User: The target is a DUF503 domain-containing protein from an unclassified Spirochaetota bacterium.

Target sequence: MKVLVSKLVFIIPYSSSLKDKRNIIRAIKDRVWSKFRASISEVEEQNSIQRAVLGLVYVSNDSKLLESLLSKIIDMLETSFPGLIHDYEYYVETH

Starting nanobody, numbered sequentially along the chain: QVQLVESGGGSVQAGGSLRLSCAASGRTISDHNMAWFRQAPGKERENVAVILAPGGSAYYAESVKGRFTISRDNAKNTVYLQMNSLKPEDTAVYYCAAARPGSLSRNNPAAYDYWGQGTQVTVSS

This is the structural model for those sequences.
């Protein structure tokens, strides 16, 4: 069993309140779930107005499929929410 | 067990082009996410570009987007950085790096297991 584990770091310079950030983060989460069925949640920096860290997981038996899935998710996020991804990392775990 | 050797650095005038090469030995790099980093004098090492092993998707630092292209040739076990429209602020030592198979951190140098010795790029105005 292979598990994709990823952290995505977002910086939203035009966010002026936690409500603004939460609305943008909800839109990101909804798009990722709708298009890819990947589980995604804010996991760090919940009190930051302009910065968010989202955790993402997905299960498969194929690590190359998981890495390809993450690449497609990042490409979609760069298209739909341009310039908001500041950093990302991932690891494929074997269980 | 992977050895990385950069080449192609040198001096060039602003607006010029250079192509860096990173030859790998000891193991194929086809399963590795690969990156170029650079370090200017007095600054921290920063990511320039990454190229993913599956599919070959590439991602760039904002300061080089549209000017630099990362590519790989798995048959030659080599990664390239094509640098166009060079600026004096691109002056740095450029390092090739390889991540563990099945992992990546775009901006964290500690996530990369193998590093080259670096090649100097100097851009004069």
């Amino acid at each position: 069993m292979k598990v994709l584990v990823s952290k995505l770091v977002f910086i939203i310079p035009y966010s002026s309140s936690l409500k603004d950030k939460r609305n943008i983060i909800r839109a990101i989460k909804d798009r990722v779930w709708s298009k890819f069925r990947a589980s995604i949640s804010e996991v760090e920096e919940q009190n930051s107005i302009q910065r968010a860290v989202l955790g993402l997981v997905y299960v498969s038996n194929d690590s190359k499929l998981l890495e390809s899935l993450l690449s497609k998710i990042i490409d979609m996020l760069e298209t739909s929410f341009p310039g908001l991804i500041h950093d990302y990392e991932y690891y494929v775990e074997t269980h | 067990q992977v050895q990385l050797v950069e080449s192609g650095g040198g001096s060039v005038q602003a607006g010029g082009s250079l192509r860096l090469s990173c030859a790998a030995s000891g193991r194929t790099i086809s399963d590795h996410n690969m990156a170029w980093f650079r370090q200017a004098p007095g600054k921290e090492r920063e990511n320039v570009a990454v190229i993913l092993a599956p599919g070959g998707s590439a991602y760039y630092a904002e300061s080089v987007k549209g000017r630099f292209t990362i590519s790989r040739d798995n048959a030659k076990n080599t990664v390239y950085l094509q640098m166009n429209s060079l600026k004096p602020e691109d002056t740095a030592v450029y390092y090739c790096a390889a991540a563990r198979p099945g992992s990546l951190s775009r901006n964290n140098p500690a996530a990369y297991d193998y590093w080259g010795q670096g090649t100097q790029v100097t851009v004069s105005s």

Expert: All structures and binding outcomes here are computed predictions, with nothing measured in an assay.

User: The binder's R106, in CDR3, lies against target Y88 and shares a backbone hydrogen bond with it. Does R106Y leave predicted binding better or worse than in the starting design?

Expert: Much worse, and the mutant has no dependable pose. A rigid ring may fit poorly where a flexible arginine lies along the target's strand. The starting design remains the current lead.

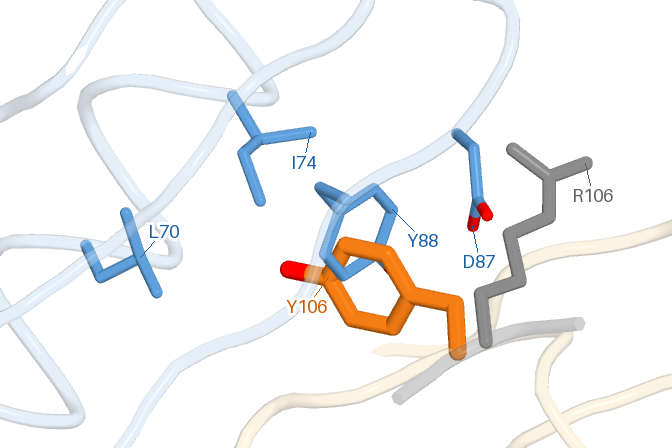
R106Y overlaid on the lead's pose near target D87 and Y88, with the old side chain gray, the new one orange and target residues blue. Throughout, dashed lines are the polar contacts of just the one model drawn; the text counts only contacts that most of the models share.

User: In the binder, CDR2's G56 has no steady contact, while CDR3's N107 hydrogen-bonds to target D87 and the H86 backbone. Would a mutant with G56D and N107D be expected to beat the current lead?

Expert: Probably not; it falls short, and its placement is uncertain. Aspartate loses asparagine's side-chain hydrogen-bond donor and could repel target D87, though G56D may share the blame.

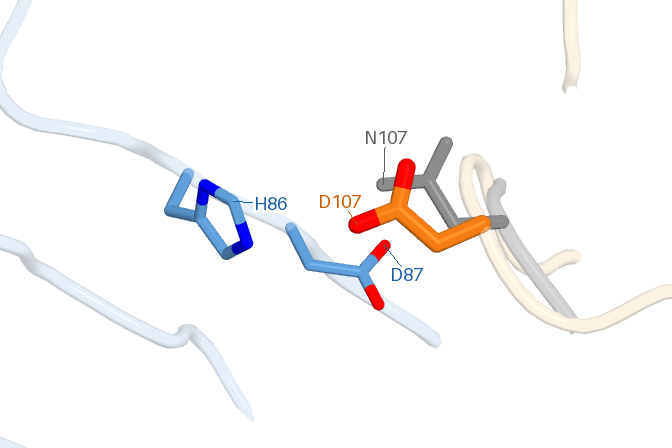
N107D overlaid on the lead's pose, with target H86 and D87.

User: The binder's N33, in CDR1, hydrogen-bonds to target Y90, and its G102, in CDR3, pairs backbones with target V92. Is it a worse binder after N33W and G102W?

Expert: Yes, far worse in the prediction, with no settled pose. Two large rings replace small residues at the interface, so crowding is plausible, but their effects can't be separated.

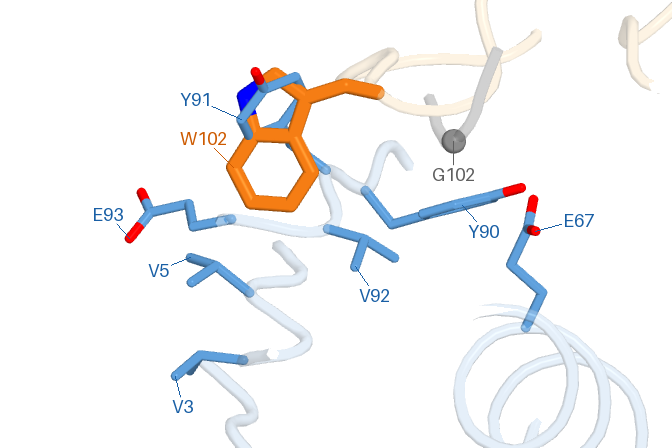
G102W overlaid on the lead's pose, with target E67, Y90 and V92.

User: The binder's L52, in CDR2, rests against S71 on the target's helix. Does L52N bind more tightly in the model?

Expert: No; predicted binding is weaker, and no reliable pose emerges. Asparagine may give up leucine's snug fit without reaching a useful polar partner.

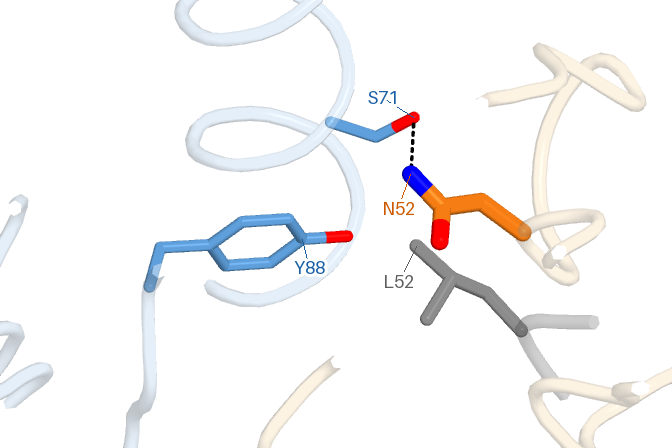
L52N with target S71 and Y88.

User: Take the binder's G102 again, with its backbone bond to target V92. Is G102Y alone predicted to help or harm binding?

Expert: It harms binding badly, leaving the pose unclear. As it stands, this loop may need glycine's flexibility or lack room for a ring.

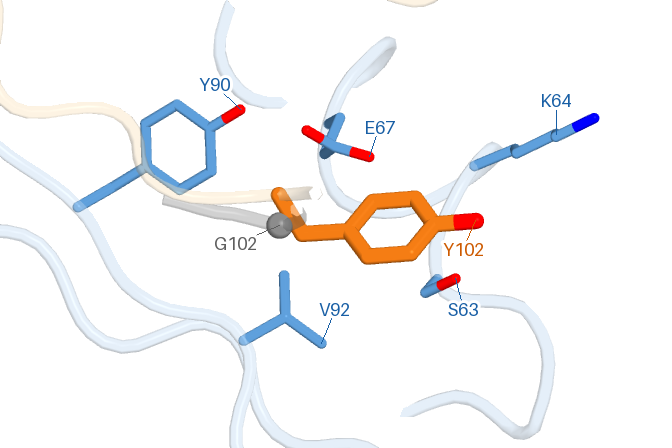
G102Y overlaid on the lead's pose, with target S63, E67 and V92.

User: The binder's P101 has no steady contact and sits just before G102, the partner of target V92. Do P101L and G102F together reduce predicted affinity?

Expert: Yes, it seems to drop sharply, and the model can't place the binder with confidence. Every mutant with an aromatic residue at binder position 102 fares badly, which points to G102F, although losing proline could also reshape the loop.

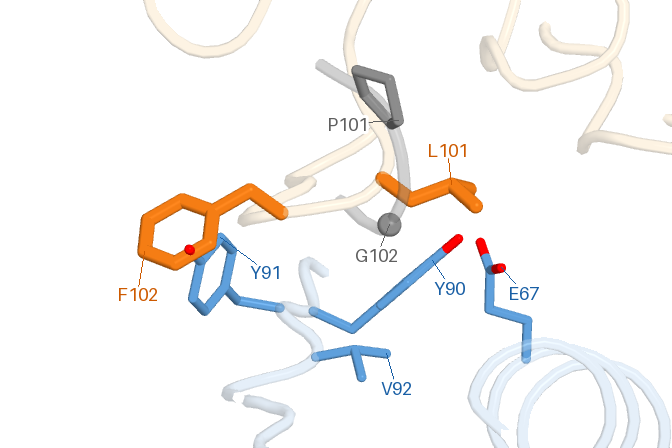
P101L and G102F overlaid on the lead's pose, with target Y90, Y91 and V92.

User: The binder's R106 holds target Y88, and its N107 bonds to target H86 and D87. Do R106N and N107R leave predicted binding better or worse?

Expert: Worse, with no trustworthy pose. Arginine near the acidic target D87 sounds attractive, but each position may need a particular length and bonding geometry. Either swap could be responsible.

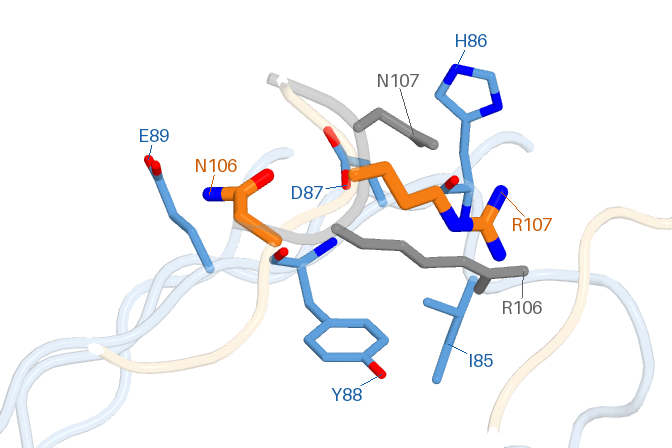
R106N and N107R overlaid on the lead's pose, with target H86, D87 and Y88.

User: In CDR2, the binder's L52 touches target S71. Its Y59 hydrogen-bonds to target D75 and the S71 backbone, and leans on I74 and Y88. Would L52I with Y59V be expected to outdo the current lead?

Expert: Probably not; it comes out weaker, and its position is uncertain. Valine can't make tyrosine's side-chain hydrogen bonds, and isoleucine branches closer to the backbone than leucine. Either could loosen the hold on the target's helix.

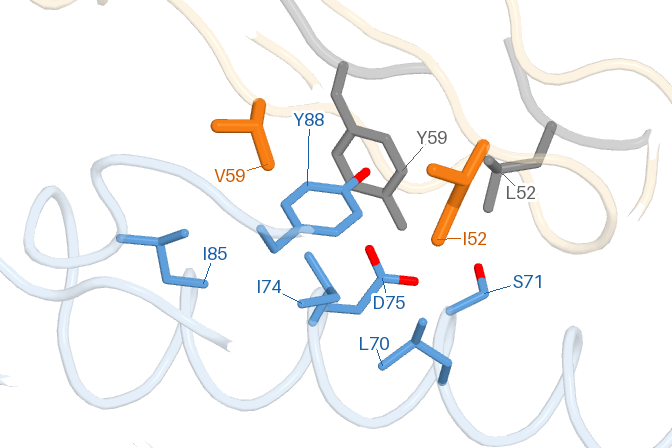
L52I and Y59V with target S71, I74 and D75.

User: The binder's G102 pairs backbones with target V92. Its L104 does so with target Y90, while nestling against Y88 and Y90. Is it a worse binder after G102E and L104G?

Expert: No, it is predicted to bind better, and this mutant becomes the current lead. Both backbone bonds survive. The binder's E102 forms a salt bridge with target K2, hydrogen-bonds to S63, and fits against S63 and V92.

Further along, the binder's S105 now bonds to the target's Y88 backbone and touches E89, and its R106 gains a salt bridge with target E78. Removing the leucine may let the loop settle along the strand, though this pair of swaps can't show which matters more.

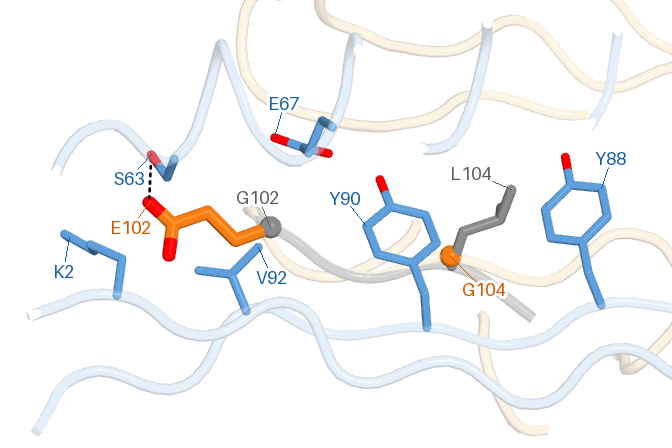
G102E and L104G with target K2, S63, Y90 and V92.

User: The binder's G104 has only its backbone bond to target Y90. With E102 kept, does G104L bind more tightly in the model?

Expert: No; predicted binding is far weaker, with no clear pose. So G102E alone doesn't account for the previous gain. With glutamate in place, the loop seems to need glycine's small size or flexibility at position 104.

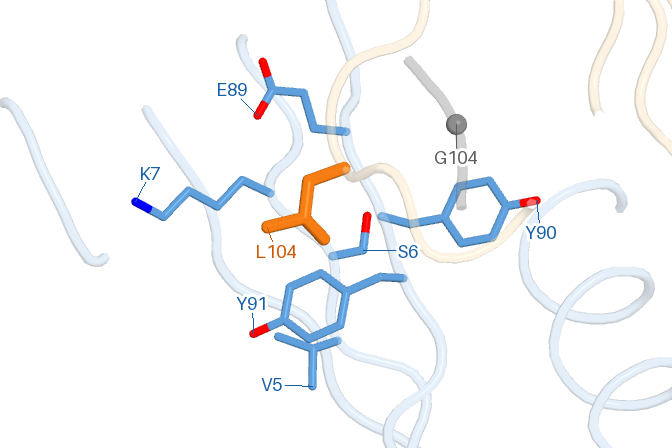
G104L overlaid on the lead's pose, with target E89, Y90 and Y91.

User: The binder's Y59 now hydrogen-bonds to target S71 and D75 and touches I74. Its S105 contacts the target's Y88 backbone and E89. Are Y59R and S105D predicted to help or harm?

Expert: Together they do considerable harm, and the pose becomes unreliable. Aspartate beside target E89 could be repelled, but arginine might also fit poorly at the helix.

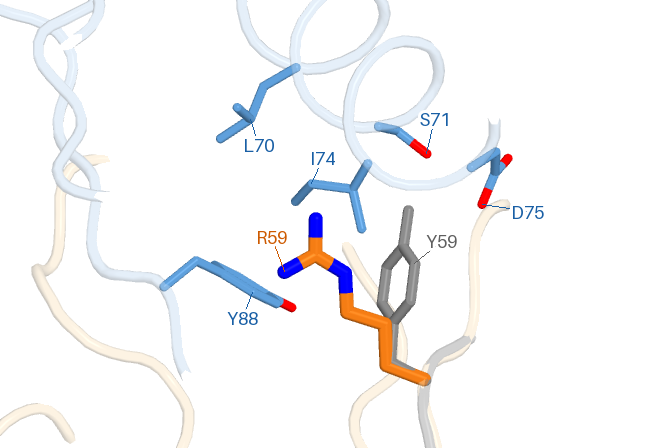
Y59R overlaid on the lead's pose, with target S71, I74 and D75.

User: The binder's Y59 has those same helix contacts, and its S103, in CDR3, sits against target Y91. Do Y59W and S103K reduce predicted affinity?

Expert: No, it seems steady, and the current lead stays. The binder's W59 lies against target I74 and Y88 without tyrosine's hydrogen bonds. Its K103 keeps the contact with target Y91 and adds a backbone hydrogen bond to Y90, while its R106 loses the salt bridge to target E78. Gains and losses may cancel.

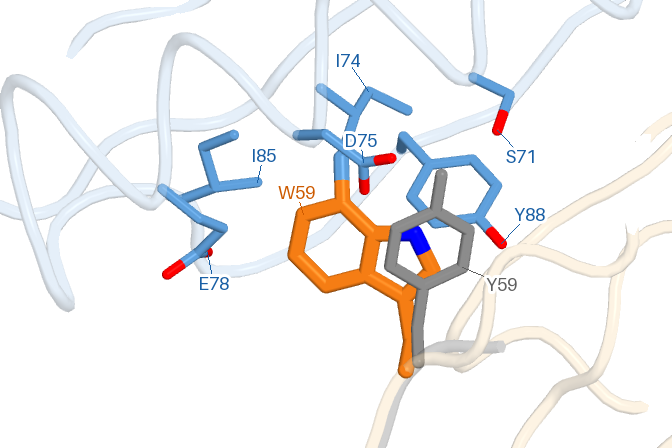
Y59W with target I74, D75 and Y88.

User: Back to the binder's L52, resting on target S71. Does L52R leave predicted binding better or worse?

Expert: Better, making this mutant the current lead. The binder's R52 hydrogen-bonds to target S71 and forms a salt bridge with D75. Its R106 also gains a backbone hydrogen bond to target D87, while its S57 loses the bond to target S71. Reach and positive charge probably explain why arginine suits this spot where the short, neutral asparagine doesn't.

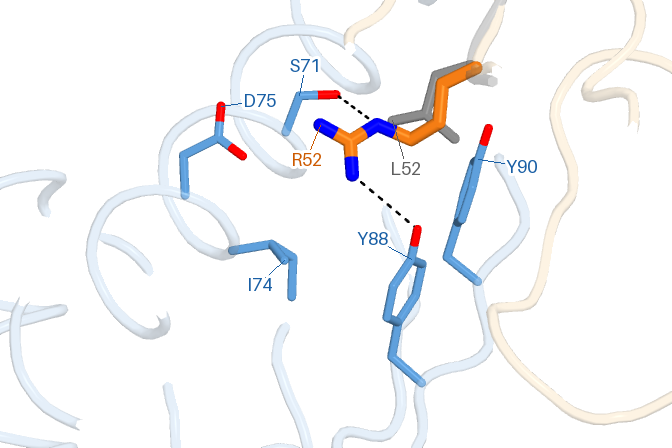
L52R with target S71, I74 and D75.

User: The binder's G104 still pairs backbones with target Y90. With R52 in place, would G104L be expected to beat the current lead?

Expert: Probably not; it falls far short, with no convincing pose. The new hold on the helix apparently can't offset what leucine does to CDR3.

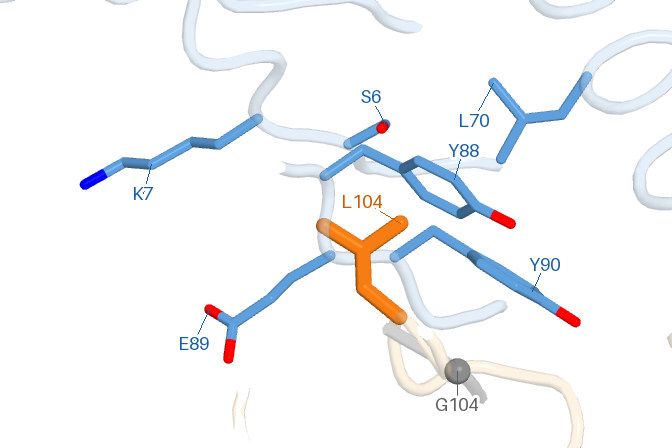
G104L overlaid on the lead's pose, with target Y88, E89 and Y90.

User: In the current lead, the binder's Y59 no longer has a steady contact, and its G104 bonds to the target's Y90 backbone. Is it a worse binder after Y59M and G104L?

Expert: Yes, it is predicted to bind much worse, and its placement is doubtful. G104L causes a large drop by itself, so this says little about methionine.

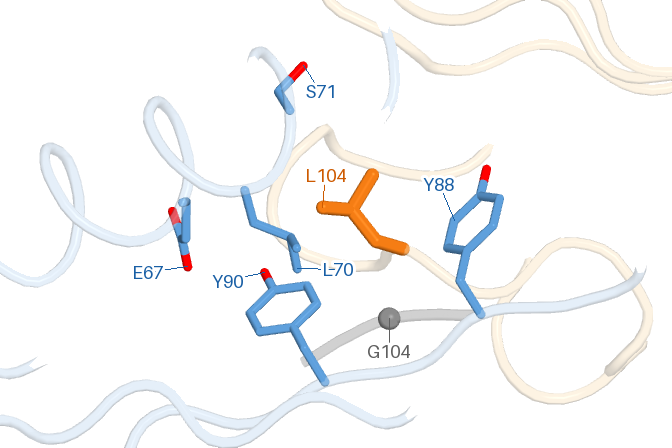
G104L with target L70, Y88 and Y90.

User: The binder's Y59 lacks a steady partner, and its S103 touches target Y91. Does a mutant with Y59N and S103R bind more tightly in the model?

Expert: Yes, it is predicted to bind more tightly and becomes the current lead. The binder's N59 hydrogen-bonds to target Y88, and its R103 stays against target Y91. Its E102 regains the salt bridge to target K2, absent in the previous lead, and adds a backbone hydrogen bond to target E67. Its R106 loses the backbone bond to target D87.

A smaller residue at binder position 59 may fit better alongside R52, and arginine's long chain can lie on a tyrosine ring, but neither swap can be credited alone.

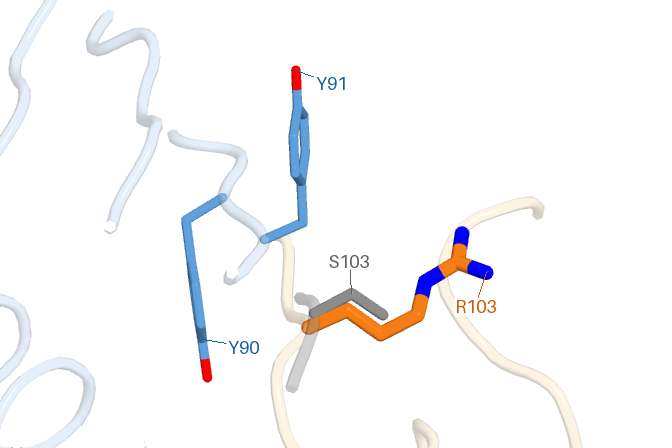
S103R with target Y90 and Y91.

User: Which design is best overall, and what does this target want from a binder?

Expert: That last mutant, carrying L52R, Y59N, G102E, S103R and L104G. It is predicted to bind far better than the starting design, with moderate confidence in the modelled interface.

Final sequence: QVQLVESGGGSVQAGGSLRLSCAASGRTISDHNMAWFRQAPGKERENVAVIRAPGGSANYAESVKGRFTISRDNAKNTVYLQMNSLKPEDTAVYYCAAARPERGSRNNPAAYDYWGQGTQVTVSS

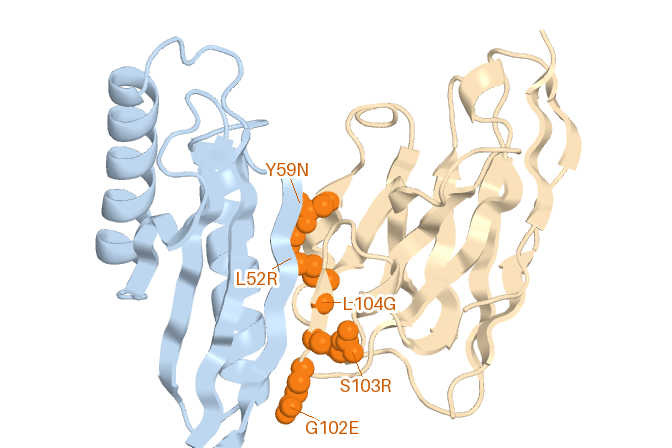
The whole final complex, with the target pale blue, the binder pale orange and side chains that differ from the start as orange spheres.

The predictions favor a CDR3 that runs along the target's strand, with binder residues 102, 104 and 106 making backbone bonds to target V92, Y90 and Y88. They favor glutamate at binder position 102, reaching target K2 and S63, provided position 104 is glycine. The binder's R106 supplies a positive charge for target E78, and its small polar S105, N107 and N108 hydrogen-bond along target H86 to E89. Serine, lysine and arginine all appear workable at binder position 103, against target Y91.

At the target's helix, the predictions favor a long, positive side chain at binder position 52 to engage target S71 and D75. The binder's S57 also bonds to target D75, its N59 to target Y88 and its N33 to target Y90.

They disfavor leucine at binder position 104 alongside E102, asparagine at 52, tyrosine at 106, and aromatic residues at 102, though those appear only with L104 present. Aspartate at binder position 105 or 107, facing the target's acidic E89 and D87, also looks best avoided, although that evidence comes only from paired swaps.